Student: The target is a TetR family transcriptional regulator from Eggerthellaceae: MSNAATMSPSPDTRPIRPLEGAGEDRRITRSKKAMRKALIELMEEYGFDGFTVNDLCARADLNRGTFYNHFKDKDDLLASLEEGVLEDLERFQAKMATLSMTQAMARAVTRQPLPLLVDLFSYLREQGDFLHAVLGDGGDVRFGPRLRDAICTNLVQSILHERYRNDSSPFVSYYVAFFASAYLGVIVRWIETGMGESPEDMARICMRLLFIKPGESIKL

The starting binder is a nanobody: QVQLQESGGGLVQAGGSLRLSCAASGFDGPIYFAGWYRQAPGKEREFVAAININGDTAYADSVKGRFTISRDNAKNTVYLQMNSLKPEDTAVYYCAALFLRGPAFYLYWGQGTQVTVSS

Where do they meet?

Tutor: Numbering sequentially along each chain, not by an antibody scheme, the binder covers the target's helix around Thr102 to Thr110, while CDR3 reaches toward target Phe179, Leu210 and Phe211. Every structure and outcome here is computed, not measured.

Student: Binder Ile51 grazes target Thr102, Asn54 hydrogen-bonds to Glu162, and Tyr106 touches Lys213. Is Ile51→Leu + Asn54→Arg + Tyr106→Trp an improvement or a regression?

Tutor: Neither; it is predicted to perform on par. Trp106 adds target Pro214, perhaps offsetting the lost hydrogen bond.

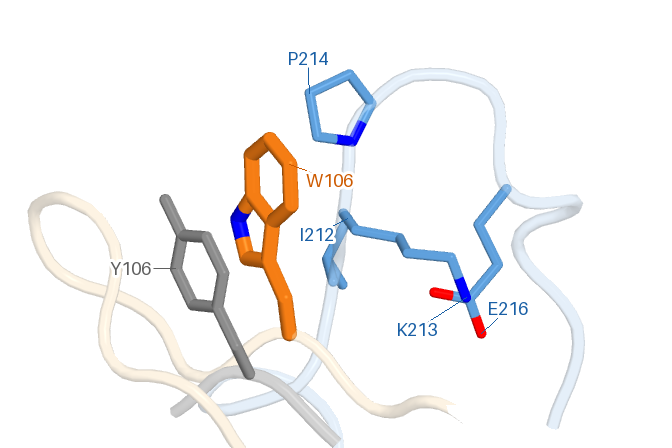
Tyr106→Trp near target Lys213 and Pro214, with the old side chain gray, the new orange and target residues blue. In every panel, a dashed line is a polar contact in that particular model; a bond that most other predictions lack is treated as absent in the text.

Student: Asp56 makes a backbone hydrogen bond with target Thr102, Tyr59 brushes Gln103, and Phe105 contacts Met105, Leu210 and Phe211. Asp56→Glu + Tyr59→Arg + Phe105→Trp: gain, loss, or wash?

Tutor: A predicted wash. The Thr102 bond goes, and Trp105 turns to target Ile159 and His161, apparently an even trade.

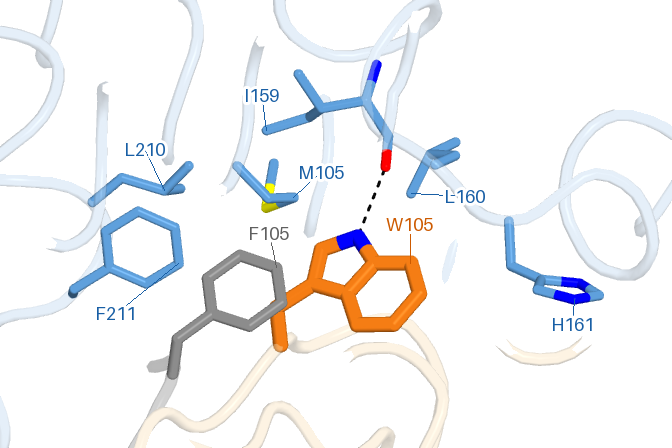
Phe105→Trp amid target Ile159, His161, Leu210 and Phe211.

Student: Phe33 covers target Thr102, Met105, Ala106 and Val109; Pro103 touches Phe179. Does Phe33→Val + Pro103→Phe improve recognition?

Tutor: No, predicted recognition worsens sharply. No reliable pose emerges, so blaming the lost ring at 33 is tentative.

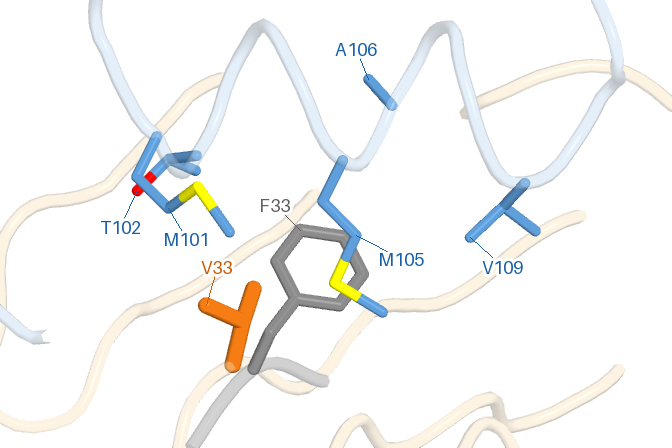
Phe33→Val beside target Met105, Ala106 and Val109.

Student: Phe33 covers that helix, and Asn52 hydrogen-bonds to target Thr102. True or false: Phe33→Ser + Asn52→Gly boosts affinity.

Tutor: False; predicted affinity falls. The placement is again uncertain, but smaller side chains may leave the helix uncovered.

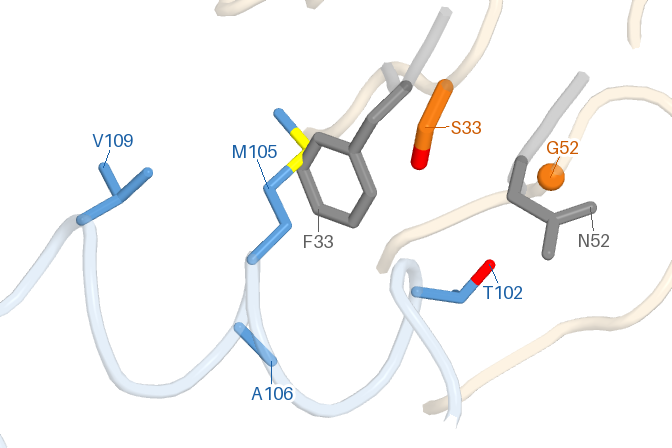
Phe33→Ser + Asn52→Gly beside target Thr102 and Met105.

Student: Tyr32 touches target His161, Asp56 bonds to Thr102, and Tyr106 meets Lys213. With only Tyr32→Trp + Asp56→Gln + Tyr106→Gln, would binding remain the same?

Tutor: Yes, as modelled. Trp32 adds target Met105, possibly compensating for the bond lost at 56.

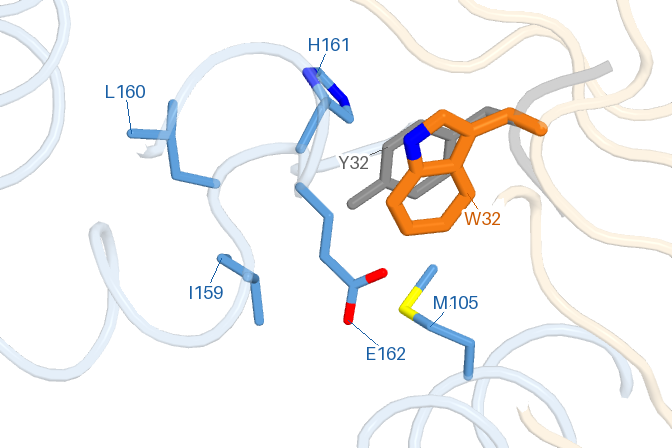
Tyr32→Trp near target Met105 and His161.

Student: Pro103 touches target Phe179, and Ala104 skims Leu210, Ile212 and Lys213. Say we introduce Pro103→Ile + Ala104→Leu. Gain, loss, or no real change?

Tutor: A predicted gain, making this candidate the baseline. Ile103 nestles among target Val156, Ile159, Leu160, Tyr175, Phe179 and Leu210, with a backbone hydrogen bond to Tyr175, while Leu104 rests on Leu210. Filling this hydrophobic pocket probably helps, and replacing proline frees a backbone NH, though neither mutation is isolated.

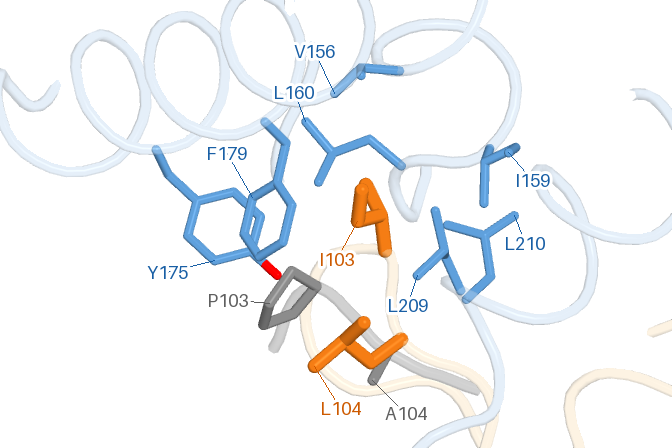
Pro103→Ile + Ala104→Leu among target Tyr175, Phe179 and Leu210, with the old binder overlaid on the new pose.

Student: Asn52 bonds to target Thr102; Leu98 contacts Met105, Val109 and Phe211. Is Asn52→Arg + Leu98→Pro an improvement or a regression?

Tutor: A large predicted regression. Arg52 forms a salt bridge with target Glu162 but approaches positively charged Arg165, and Pro98 retains only Phe211. Repulsion and lost packing may both contribute.

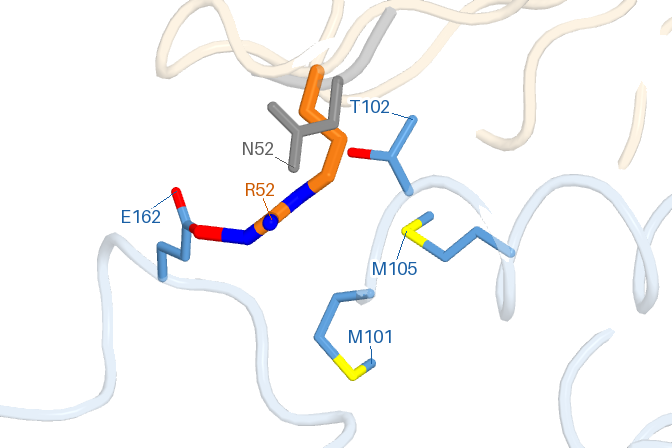
Asn52→Arg near target Met101, Thr102 and Glu162.

Student: With Asn52 bonded to target Thr102 and Ile103 in the pocket, is Asn52→Leu + Ile103→Leu a gain, loss, or wash?

Tutor: A computed wash. Leu52 finds target Met101, while Leu103 keeps much of the pocket but loses Leu160 and Leu210. These changes may cancel.

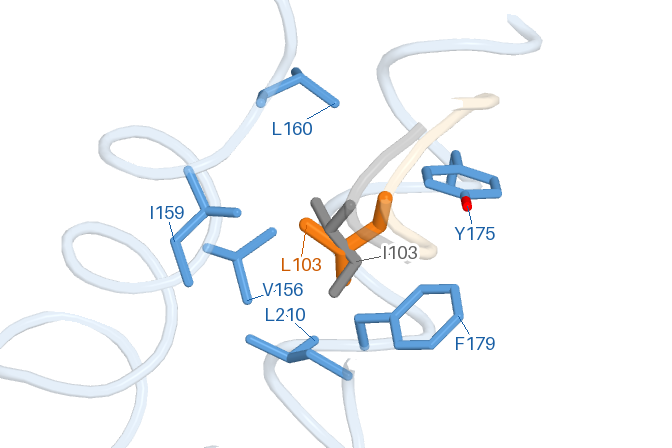
Ile103→Leu among target Val156, Ile159, Tyr175 and Phe179.

Student: From those same starting contacts, does Asn52→Lys + Ile103→Phe improve recognition?

Tutor: No, modelled recognition worsens. Lys52 pairs with target Glu162, but Phe103 leaves much of the pocket for Phe171, and binder Phe105 loses its backbone bond to target Leu210. The ring at 103 may fit poorly.

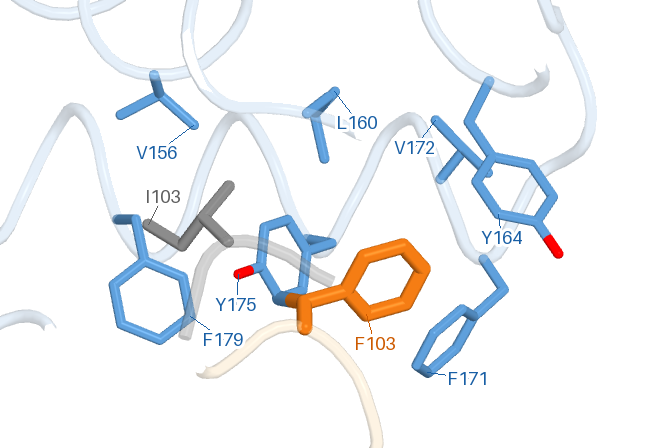
Ile103→Phe near target Leu160, Phe171 and Tyr175.

Student: Gly29 has no stable contact; Phe105 touches target Met105, Ile159, Leu210 and Phe211. True or false: Gly29→Leu + Phe105→Leu boosts affinity.

Tutor: True, predicted affinity rises, and this becomes the baseline. Leu105 keeps those contacts except Ile159, along with the backbone bond. Leu29 merely grazes target Arg163, and binder Tyr32 gains target Met105. Leucine may fit more easily at 105, but the contacts don't clearly explain the gain.

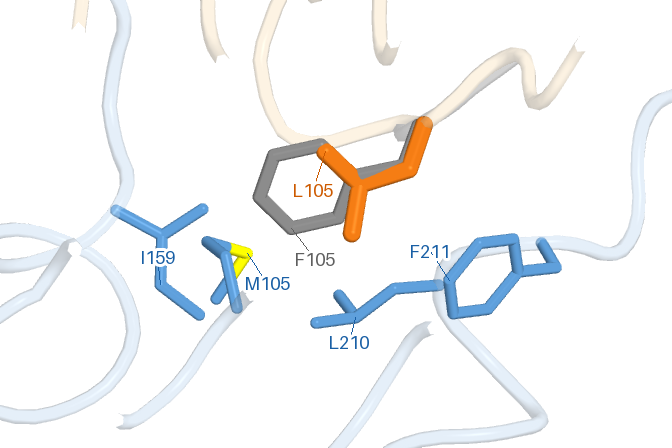
Phe105→Leu beside target Met105, Leu210 and Phe211.

Student: Ile103 fills the pocket, and Leu105 bonds to target Leu210's backbone. Would Ile103→Gly + Leu105→Phe leave binding the same?

Tutor: No, it is predicted to drop steeply. The pose shifts, Gly103 makes no lasting contact, and the Leu210 bond disappears. Emptying the pocket is the likely main cost.

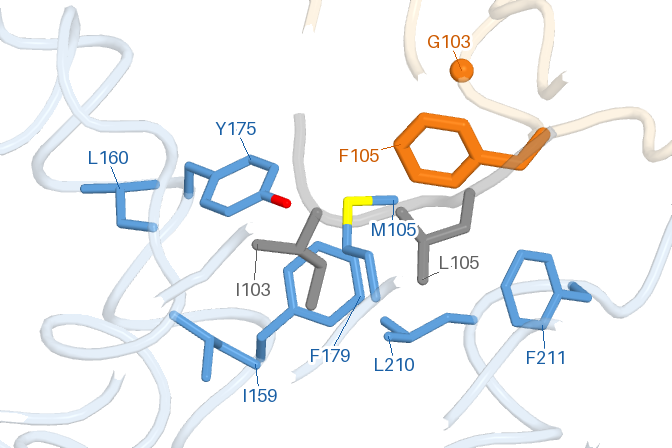
Ile103→Gly + Leu105→Phe near target Tyr175, Phe179 and Phe211.

Student: Asn52 bonds to target Thr102, Ile53 brushes His161, and Leu107 touches Val109 and Phe211. Say we introduce Asn52→Leu + Ile53→Val + Leu107→Glu. Gain, loss, or no real change?

Tutor: A predicted gain, and the new baseline. Glu107 forms a salt bridge with target Arg111 and a backbone bond with Ile212. Leu52 lies against target Met101 and Thr102, while Val53 sits free. Since Leu52 also appears in a candidate that stays level, the charge pairing plausibly contributes.

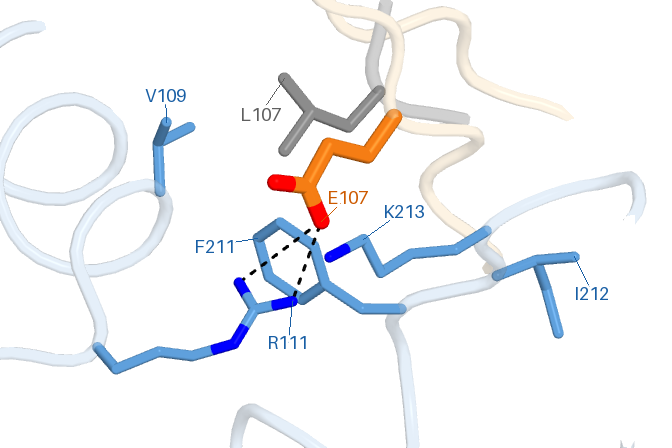
Leu107→Glu near target Arg111, Phe211 and Ile212.

Student: Ala50 lightly touches target Thr102, as Arg101 does Tyr175. Is Ala50→Asn + Arg101→Trp an improvement or a regression?

Tutor: A large predicted regression. Both new residues make only glancing contact, while binder Tyr37 and Phe47 lose their hold on target Ala106, and Asp56 its bond to Thr102. Asn50 may crowd the helix.

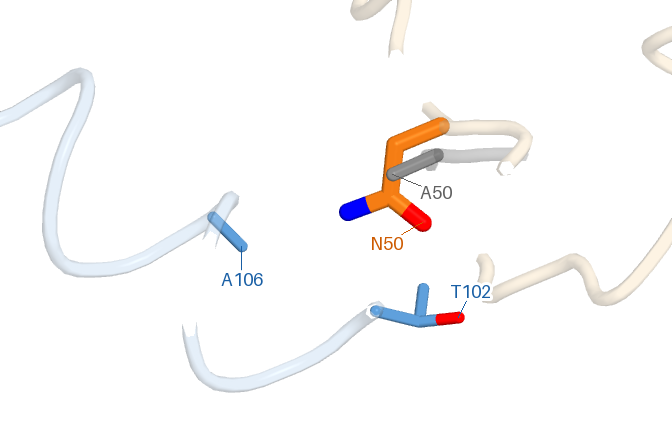
Ala50→Asn beside target Thr102 and Ala106.

Student: Gly102 skims the pocket rim; Leu105 touches target Met105 and Phe211 and makes backbone bonds with Leu210 and Ile212. Gly102→Glu + Leu105→Val: gain, loss, or wash?

Tutor: A heavy predicted loss. Glu102 finds no steady partner, and Val105 keeps only Phe211. The loop may need glycine's flexibility, leucine's reach, or both.

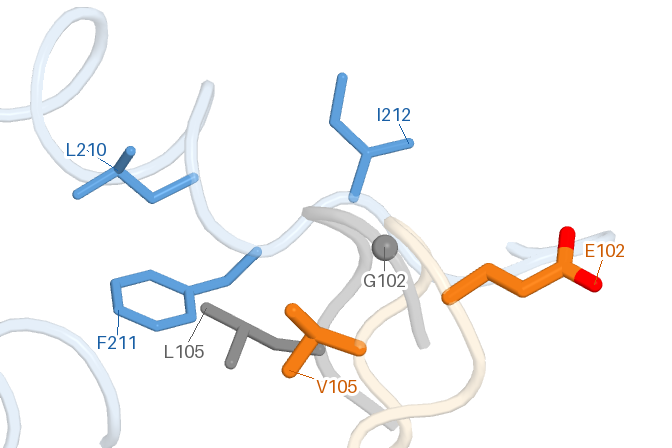
Gly102→Glu + Leu105→Val near target Leu210, Phe211 and Ile212, with the old binder overlaid on the new pose.

Student: Ile103 occupies the pocket, and Leu105 touches target Met105 and Phe211. Does Ile103→Phe + Leu105→Phe improve recognition?

Tutor: No, predicted recognition worsens. Phe105 keeps the backbone bonds, but Phe103 loses target Ile159, Leu210 and the Tyr175 bond. Shape seems to matter more than bulk.

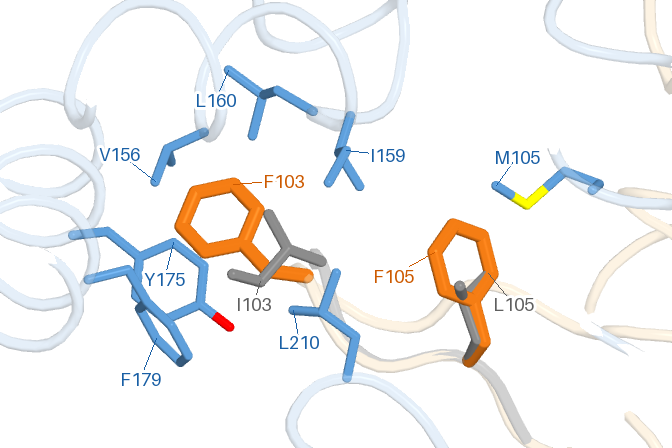
Ile103→Phe + Leu105→Phe among target Met105, Tyr175 and Leu210.

Student: Asp56 bonds to target Thr102, Thr57 grazes it, and Ile103 fills the pocket. True or false: Asp56→Leu + Thr57→Gln + Ile103→Val boosts affinity.

Tutor: False; expected affinity falls. Positions 56 and 57 keep their contacts, but Val103 misses target Val156, Ile159 and Leu210, suggesting it is too short.

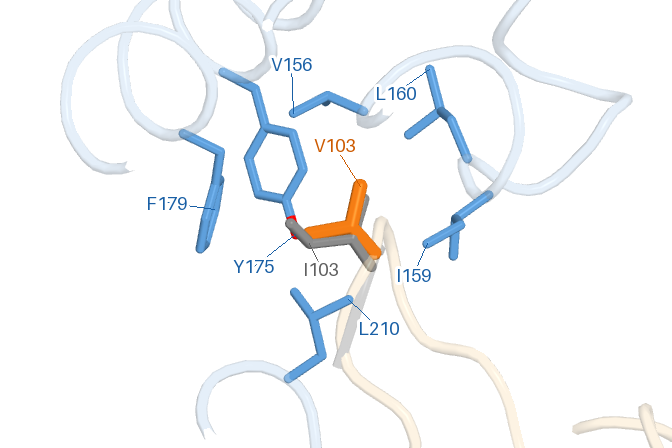
Ile103→Val among target Val156, Ile159 and Leu210.

Student: Tyr32 touches target Met105, Leu52 meets Met101 and Thr102, and Tyr106 contacts Ile212. Would Tyr32→Ala + Leu52→Tyr + Tyr106→Ile leave binding the same?

Tutor: No, predicted binding decreases greatly. Tyr52 keeps its partners, but Ala32 loses contact, Ile106 moves to target Lys213, and the backbone bonds to Ile212 vanish. The grip probably loosens on both helix and loop.

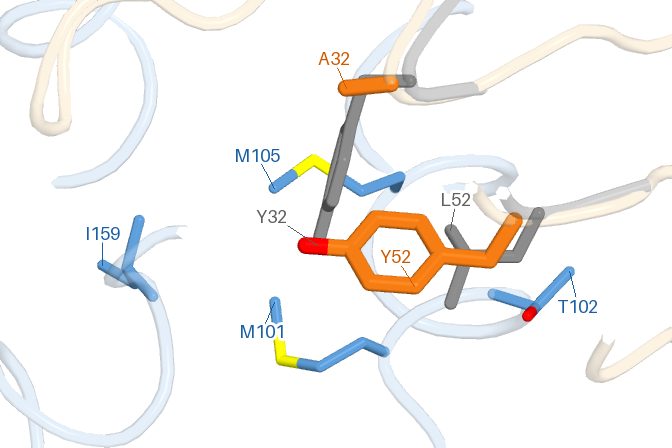
Tyr32→Ala + Leu52→Tyr near target Met101, Thr102 and Met105.

Student: Which candidate is best overall?

Tutor: The one carrying Gly29→Leu + Asn52→Leu + Ile53→Val + Pro103→Ile + Ala104→Leu + Phe105→Leu + Leu107→Glu. It has a confidently modelled interface and is predicted to bind far better than the start: QVQLQESGGGLVQAGGSLRLSCAASGFDLPIYFAGWYRQAPGKEREFVAAILVNGDTAYADSVKGRFTISRDNAKNTVYLQMNSLKPEDTAVYYCAALFLRGILLYEYWGQGTQVTVSS

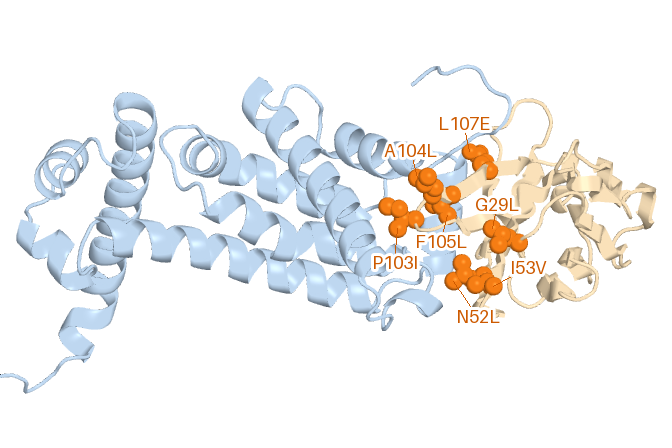
The final complex, target pale blue and binder pale orange, with changed side chains as orange spheres.

Student: What does this target want from a binder?

Tutor: The predictions favor well-fitted aliphatic side chains in CDR3: isoleucine at 103 for the pocket around target Tyr175 and Phe179, and leucines at 104 and 105 against Leu210 and Phe211. They also favor glutamate at 107 opposite target Arg111, and intact backbone bonds to Leu210 and Ile212. Along the target helix, they favor keeping binder aromatics Tyr32, Phe33, Tyr37 and Phe47, with leucines at 52 and 98.

Candidates fare worse with glycine, valine or phenylalanine at binder position 103, valine at 105, proline at 98, small residues at 32 or 33, positive charge at 52, or larger replacements for Ala50 and Gly102. Because the mutations come in groups, each individual preference remains an inference.